# Reading a nanobody against a RelE/ParE family toxin, one substitution at a time

The target is a type II toxin-antitoxin system RelE/ParE family toxin from *Flexithrix dorotheae*, and the binder is a nanobody. Residues are numbered sequentially along each chain as shown.

Target sequence: MELYQVIFSHKAFEDVQEAVEWYEEQKQGLGIEFTLKLEEAKVLLESNPELYRKVEAEIRKMSLKKFPYALFYEIDEPAREVGIIAVLHHKRGPEVFKKRLKLE

Starting nanobody: QVQLVESGGGLVQPRGSLRLSCAASGFIIGIFEISWYRQAPGKEREMVSTIRFLGDSTNYSDSVKGRFTISRDNAKNTVYLHMNSLKPEDTAVYYCNARTLRDGPWGQGTQVTVSS

Structure prediction before any mutation:
């Protein structure tokens, strides 16, 4: 079975950089732990992106282990790509990723 | 601005060695899956090696397995391709790219030439 390619938008990438930097400021090594959980999530999405439920239109949400963040993504089946559009703390809610969809 | 800059290419004799560098600016290289590609004249670009986030998983094409090693130095924000036992068939322009960043830039590449 051919794997999906997981691709971060520039905004989702900025979300990750901000989270990593913030956790490292709280405790040395915590940003590394965040990125480890993100990589675990990416690996799961590469093989089974349809396992996680849609939360708005075609956008799906996957919660990160250990950290109060979620990945918001869409699947491009013809391209076999998983596009990560946001990586957000649970408190920011779906309104943030909706604004990103409009700005695309 | 997100950039990847390749360096370290040159002219080398067969069975020689080179170390290529892929230096990142504008982003933390350890967050990405980084791949080396090469393109010989008249050929399609091909993937050579990939290092996944945190360096725990590496992949190599069959043509270079056992001869090339990919590694990452997060402190220098750089990924390396250590090339050993070089052959004339390895002659190409080598590029690195962050496969997991949409529309991530390709650099100018670095030329590796192995004399026949």
């Amino acid at each position: 079975m051919e794997l999906y390619q997981v691709i971060f938008s520039h905004k989702a990438f900025e979300d990750v950089q901000e989270a990593v930097e913030w956790y490292e400021e709280q405790k040395q090594g915590l940003g590394i732990e965040f990125t480890l959980k993100l990589e675990e999530a990416k690996v799961l999405l590469e093989s089974n992106p349809e396992l996680y439920r849609k939360v708005e239109a075609e956008i799906r949400k996957m919660s990160l282990k250990k950290f109060p963040y979620a990945l918001f993504y869409e699947i491009d089946e013809p391209a076999r790509e998983v596009g990560i559009i946001a990586v957000l703390h649970h408190k920011r809610g779906p309104e943030v990723f909706k604004k990103r969809l409009k700005l695309e | 601005q997100v950039q990847l800059v390749e360096s370290g290419g040159g002219l080398v004799q067969p069975r020689g060695s080179l170390r290529l560098s892929c230096a990142a600016s504008g982003f933390i290289i350890g967050i990405f899956e980084i791949s080396w590609y090469r393109q010989a004249p008249g050929k399609e670009r091909e993937m050579v090696s990939t290092i996944r986030f945190l360096g725990d998983s590496t992949n190599y094409s069959d043509s270079v397995k056992g001869r090339f090693t990919i590694s990452r130095d997060n402190a220098k924000n750089t990924v390396y391709l250590h090339m050993n036992s070089l052959k004339p068939e390895d002659t190409a322009v080598y590029y690195c790219n962050a496969r997991t960043l949409r529309d991530g830039p390709w650099g100018q590449g670095t030329q590796v030439t192995v004399s026949s």

Structures and changes in binding alike are computed predictions here, not measurements.

## 1. What do F53S and L54Y do together in CDR2?

Together they are predicted to strengthen binding, so this variant becomes the parent. In the starting design, binder F53 lies against the target's T35 and E39, while L54 rests on L36. After the change, S53 hydrogen-bonds to E39 and Y54 sits against I32 and T35. In CDR1, I31 also reaches V20 and F32 reaches V16. A small polar serine may suit charged E39 better than a phenylalanine does, but the pair can't be split into separate contributions.

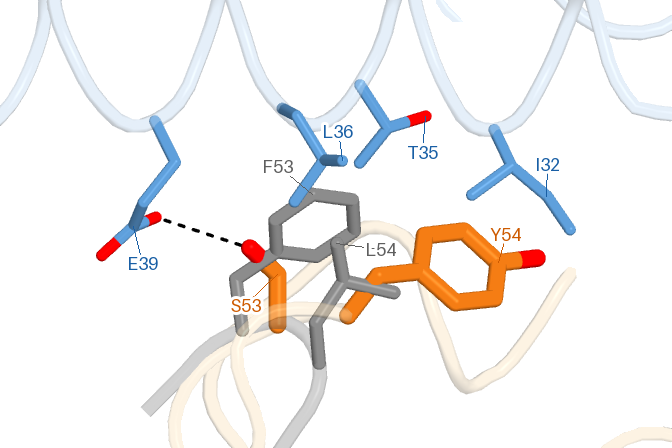
F53S and L54Y in the binder, old side chains in gray and new ones in orange, with the target's I32, T35, L36 and E39 in blue. These views use one predicted model apiece and draw its polar contacts as dashes; the text follows the consensus of the predictions, so the two can differ.

## 2. How does binding respond to I31P in CDR1 with R99S in CDR3?

Predicted affinity decreases, and the parent stays as it was. The binder's I31 nestles among V16, Q17 and V20 of the target; P31 touches T35 instead. R99 only grazes Q5 and I7, and S99 does much the same. The likelier loss is the nonpolar contact between I31 and the two valines, though R99S also removes a positive charge, and the two substitutions were not tested apart.

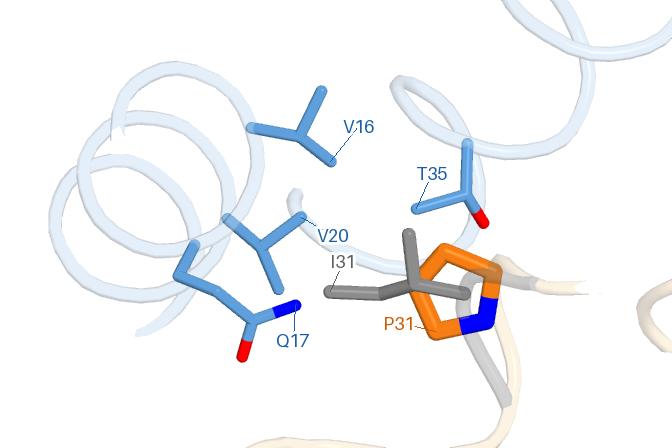
I31P in CDR1, with the target's V16, Q17, V20 and T35.

## 3. What does D103G change in CDR3?

This variant greatly underperforms the parent in silico and is set aside. The model no longer finds a placement it can trust, so there are no new contacts to read. The old ones offer little help: the binder's D103 merely brushes the target's H10. The contacts don't explain so large a drop. It is a useful reminder that a residue can matter to a design without making a strong contact of its own.

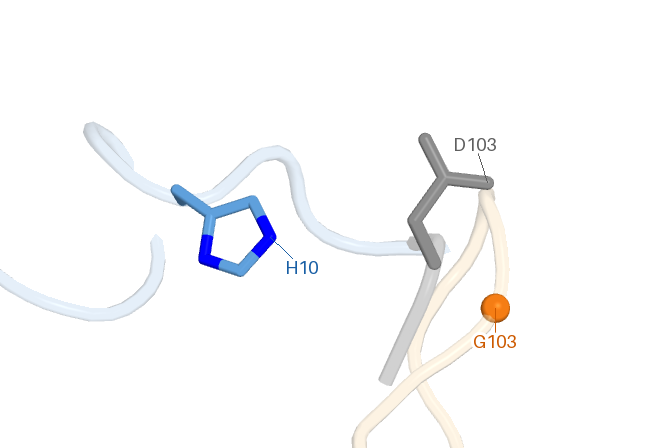
D103G laid onto the parent's pose, with the target's H10.

## 4. What happens when CDR2 takes R52N and Y54F at once?

Binding is predicted to weaken sharply, and the parent is kept. In that parent, the binder's R52 forms salt bridges with the target's E39 and E46, despite having the like-charged K42 nearby. Y54 rests against I32 and T35. The variant has no dependable modelled placement. Asparagine carries no charge and cannot replace those salt bridges, which may be part of the problem, but this trial alone cannot say which substitution does the harm.

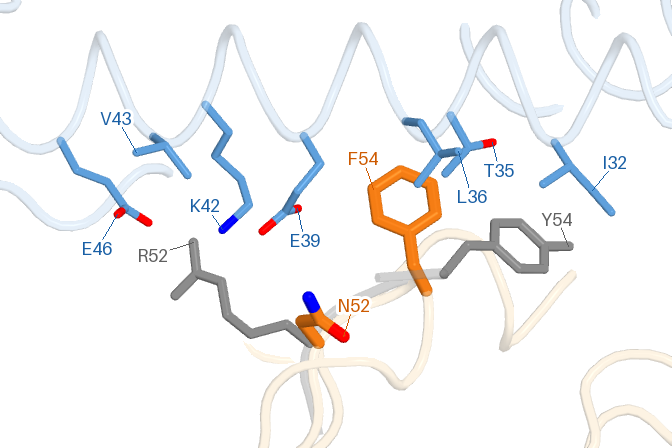
R52N and Y54F laid onto the parent's pose, with the target's I32, T35, L36, E39, K42, V43 and E46.

## 5. What does F32A, a large cut in side-chain size, do in CDR1?

The variant outperforms its parent in silico and takes its place. The binder's F32 spreads over the target's F8, F13 and V16, whereas A32 keeps only F13. On a simple count of contacts that looks like a loss, yet neighboring I31 now reaches F13 as well. The smaller alanine may leave room for I31 to settle there.

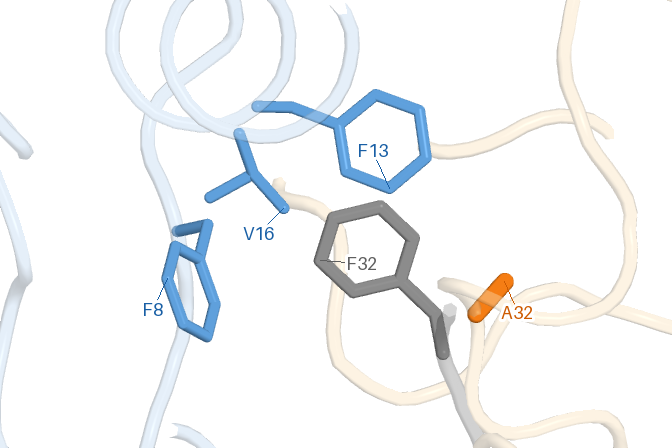
F32A in CDR1, with the target's F8, F13 and V16.

## 6. How do E33D in CDR1 and R102E in CDR3 play out as a pair?

Predicted affinity increases, and the pair is carried forward. Residue 33 has no steady contact with the target before or after. Residue 102 changes roles: R102 touches I7, pairs backbone to backbone with F8 and forms a salt bridge with E81, while E102 lies against S9 and H10, its side chain hydrogen-bonding to H10's backbone.

The whole binder also resettles. V2 gains H10, and both the backbone of I31 and the side chain of S53 gain hydrogen bonds to K42. In exchange, I28 loses a backbone hydrogen bond to Q17, and I31 leaves Q17 and V20. The new contacts around H10 and K42 may outweigh those given up, but the gain belongs to the pair.

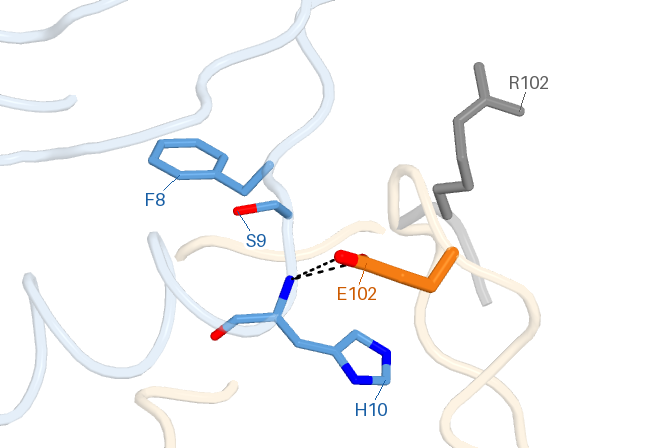
R102E, with the old binder laid onto the new pose and the target's F8, S9 and H10 drawn.

## 7. What do G26Q in CDR1 and E102L in CDR3 do to this parent?

They are predicted to weaken binding severely, so neither is kept. The binder's G26 only skims the target's E14 and Q17. E102 does more, resting on S9 and H10 and hydrogen-bonding to H10's backbone through its side chain. Once both are replaced, no credible placement emerges. Leucine's side chain cannot form that hydrogen bond, a plausible part of the loss, though G26Q may contribute too.

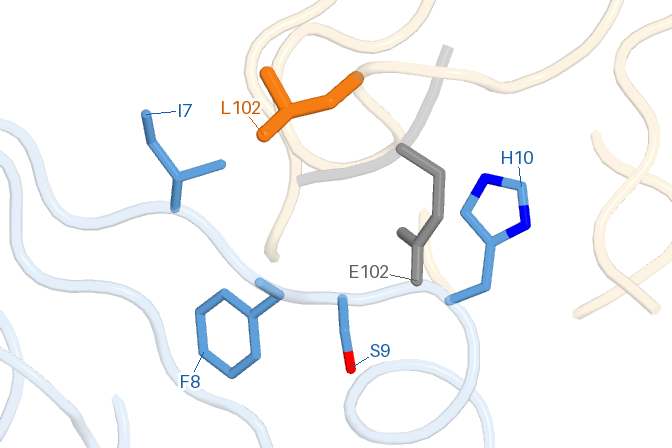
E102L laid onto the parent's pose, with the target's I7, F8, S9 and H10.

## 8. How does CDR3 take R99K beside T100I?

Predicted affinity falls steeply, and the parent stands. In it, the binder's R99 lies along I7 and forms a salt bridge with the target's E81. T100 hydrogen-bonds to H10 and also touches H10 and F13. The variant yields no reliable placement. Lysine keeps the positive charge, but isoleucine's side chain cannot hydrogen-bond to H10, which may be costly. The two effects remain entangled.

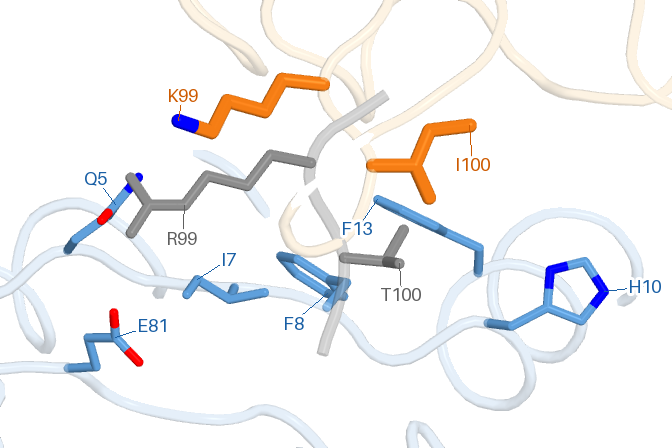
R99K and T100I in CDR3, with the target's Q5, I7, F8, H10, F13 and E81.

## 9. What follows from I31V in CDR1 and Y54R in CDR2?

The variant falls far behind its parent in silico and is dropped. Its contacts look respectable: V31 touches the target's F13, T35 and L38 and keeps the backbone hydrogen bond to K42, though it gives up V16. R54 stays against V43, as Y54 was, and adds a salt bridge with E46. Nothing in this list explains the large predicted loss. An extra salt bridge in a model is no guarantee of a better design.

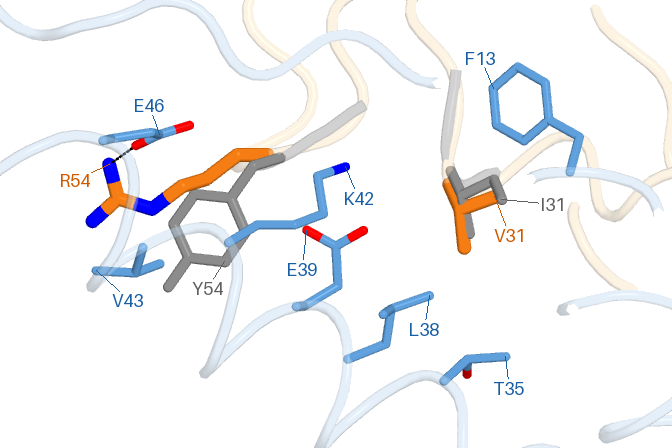
I31V and Y54R, with the target's F13, T35, L38, E39, K42, V43 and E46.

## 10. What does P105L do near the end of CDR3?

Predicted affinity is essentially unchanged, so the parent remains. The binder's P105 rests on the target's H10; L105 scarcely meets it. Elsewhere, R52 gains a salt bridge with E46 but comes close to like-charged K42, and Y54 trades V43 for K42. The backbone hydrogen bonds from I31 to K42 and from G104 to H10 disappear. Gains and losses may roughly cancel.

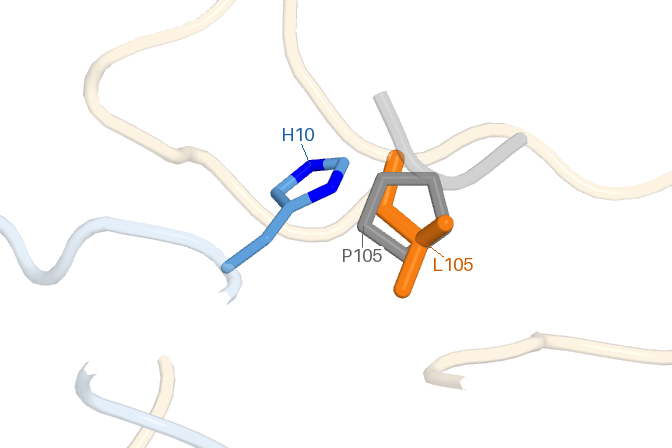
P105L in CDR3, with the target's H10.

## 11. What does a side chain at position 104, G104S, do in CDR3?

It is predicted to weaken binding, and glycine stays. The backbone of the binder's G104 hydrogen-bonds to the target's H10; S104 makes a hydrogen bond to H10 through its side chain instead, and P105 loses its hold on that residue. Yet P105L gave up both of the original contacts without a predicted penalty, so their loss alone is not a full explanation. Serine's added bulk may also matter.

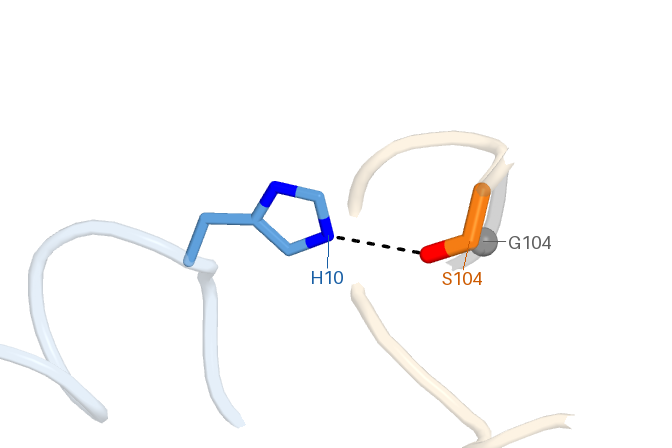
G104S in CDR3, with the target's H10.

## 12. How do I31L in CDR1 and T100I in CDR3 combine?

Binding is predicted to weaken sharply, and the parent is unchanged. The binder's L31 still covers F13 and V16 and adds F8, but its backbone loses K42. I100 keeps its contact with H10 and F13 while losing the hydrogen bond to H10. Y54 also leaves V43, and both G104 and P105 let go of H10. Isoleucine's inability to replace threonine's hydrogen bond may contribute, as it may have alongside R99K, but I31L shares the blame here.

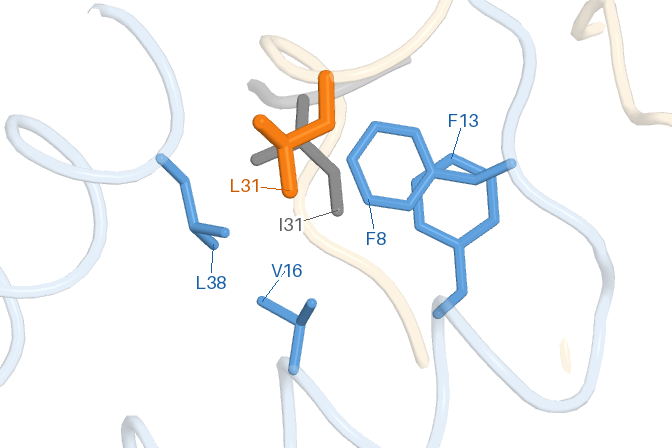
I31L in CDR1, with the target's F8, F13, V16 and L38.

## 13. What do two phenylalanines, A32F in CDR1 and S53F in CDR2, do now?

The variant is far weaker than the parent in silico and is not kept. It restores the residues the starting design had at both positions, but in a changed setting. In the parent, the binder's A32 touches the target's F13, and S53 hydrogen-bonds to K42. With both phenylalanines in place, the model offers no trustworthy placement. Their much larger side chains may no longer fit, though the trial doesn't show which one matters more.

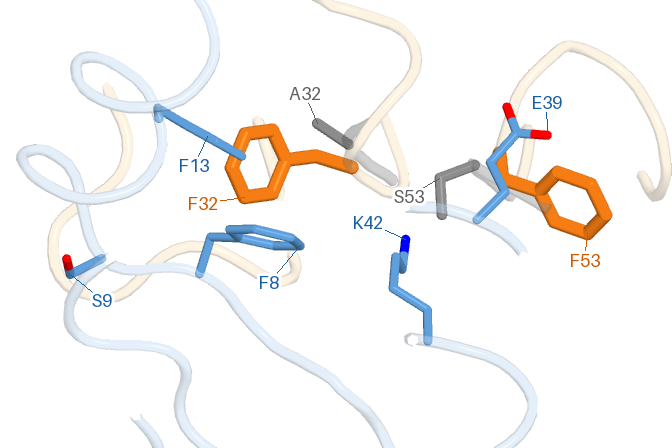
A32F and S53F laid onto the parent's pose, with the target's F8, S9, F13, E39 and K42.

## 14. What does T100S, a small trim in CDR3, change?

Predicted affinity decreases, and threonine stays. The binder's S100 gives up the side-chain hydrogen bond to H10 and the contact with H10 and F13, pairing backbone to backbone with F8 instead. The binder shifts as a whole: V2 leaves H10, and I31 and S53 lose their hydrogen bonds to K42. I28 and I31 regain Q17, but D33 comes near like-charged E39. Serine keeps a hydroxyl but lacks threonine's methyl, so lost nonpolar contact may be part of the cost.

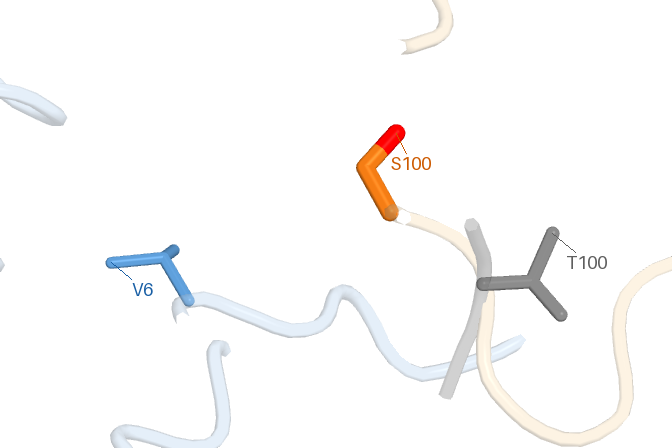
T100S, with the old binder laid onto the new pose and the target's V6 drawn.

## 15. What does G26T do at the start of CDR1?

It is predicted to weaken binding, so glycine remains. T26 gains a firmer contact with the target's Q17 than G26 had, and I28 reaches F13. Against that, V2 leaves H10, F27 leaves F13, and I31 loses its backbone hydrogen bond to K42. A side chain here may disturb the neighboring contacts more than its own contact repays.

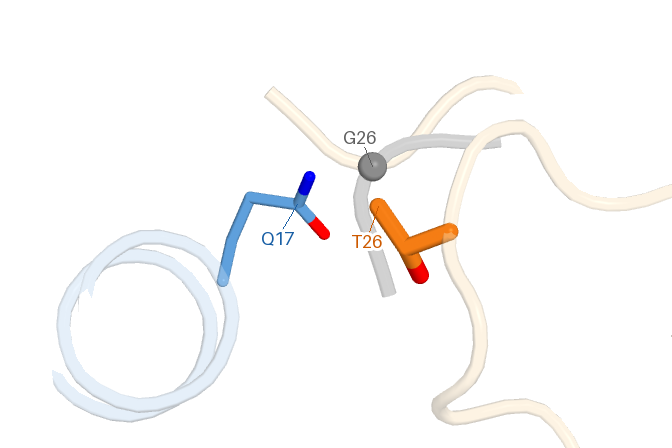
G26T, with the old binder laid onto the new pose and the target's Q17 drawn.

## 16. What does Y54F do on its own in CDR2?

The variant outperforms its parent in silico and replaces it. The binder's Y54 touches V43; F54 lies against L38, E39 and K42. The hydrogen bonds from I31's backbone and S53 to K42 are lost. Without tyrosine's hydroxyl, the ring is less polar, which may suit contact with L38. Y54F also appeared in the failed pairing with R52N. Its gain alone casts more suspicion on R52N there, although the parent was different.

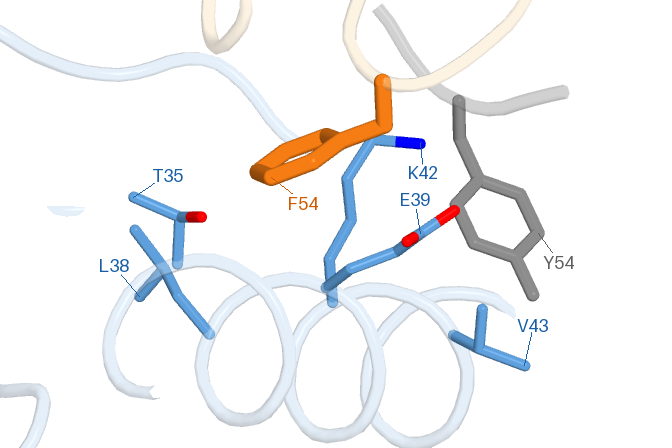
Y54F in CDR2, with the target's T35, L38, E39, K42 and V43.

## 17. What does L101F do in the middle of CDR3?

Predicted affinity drops steeply, and leucine is retained. The binder's L101 sits against the target's I7, F8, S9 and G83, and its backbone pairs with that of F8. The phenylalanine variant has no modelled placement worth trusting. Its larger, rigid ring may not fit where leucine does.

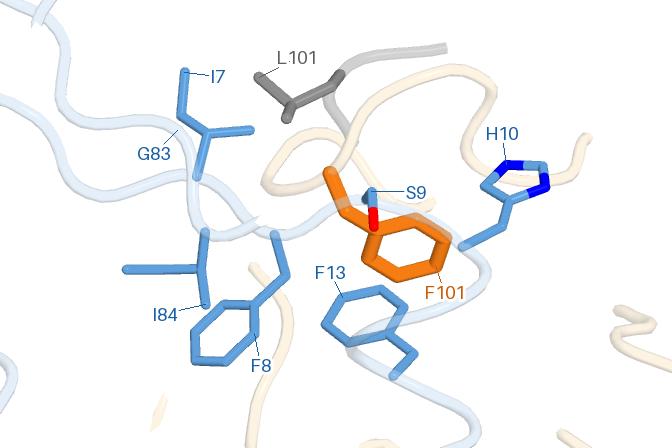
L101F laid onto the parent's pose, with the target's I7, F8, S9, H10, F13, G83 and I84.

## 18. What does L101Y do at the same position?

It underperforms the parent in silico, though less severely than L101F, and the parent is kept. Y101 retains the backbone pairing with F8 and the contact with S9 and G83. It adds I85 and E74, including a hydrogen bond to E74, but loses side-chain contact with I7 and F8. That new polar contact may not repay the nonpolar contact lost.

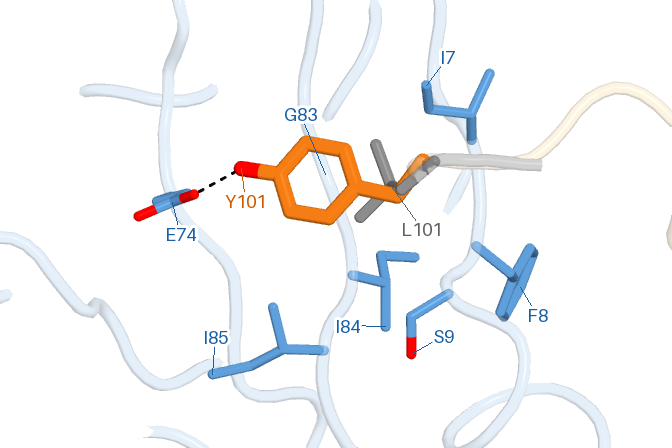
L101Y in CDR3, with the target's I7, F8, S9, E74, G83, I84 and I85.

## The overall best design

The best design is the Y54F variant. It differs from the starting nanobody by F32A, E33D, F53S, L54F (reached through tyrosine) and R102E, and is predicted to bind far more strongly.

Final nanobody: QVQLVESGGGLVQPRGSLRLSCAASGFIIGIADISWYRQAPGKEREMVSTIRSFGDSTNYSDSVKGRFTISRDNAKNTVYLHMNSLKPEDTAVYYCNARTLEDGPWGQGTQVTVSS

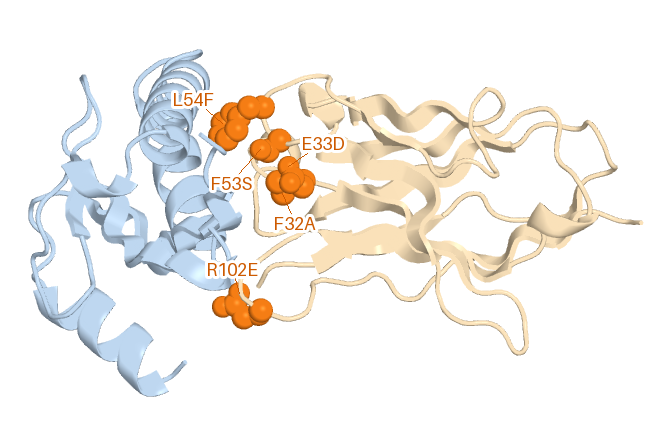
The final complex, with the target in pale blue, the binder in pale orange and the side chains that differ from the start as orange spheres.

## What this target wants from a binder

The predictions favor a CDR3 that follows the target's I7–H10 stretch. Leucine suits position 101: both aromatic replacements do worse. Threonine suits 100, where it offers a hydrogen bond and nonpolar contact together; serine alone does worse, and isoleucine fails in two pairings. Glutamate at 102 reaches H10's backbone, though its gain came with E33D and its replacement by leucine came with G26Q. R99 faces E81 and is best kept, although it was only changed in pairs. Keep D103 and G104 too; P105 looks more tolerant.

In CDR1, the predictions favor isoleucine at 31, near F13 and V16, with the caveat that every change there had a partner. Alanine at 32 is favored over phenylalanine, and glycine at 26 over threonine.

In CDR2, phenylalanine at 54 suits the surface formed by L38, E39 and K42. Serine at 53 looks better than phenylalanine, but only from paired changes, and it makes no listed contact in the final model. R52 is prudent to keep, though its salt bridges are absent from that model too.

Above all, avoid adding bulk at 26, 32, 101 or 104, and don't judge a substitution by one attractive new contact. Several variants gained one and were still predicted to bind less well.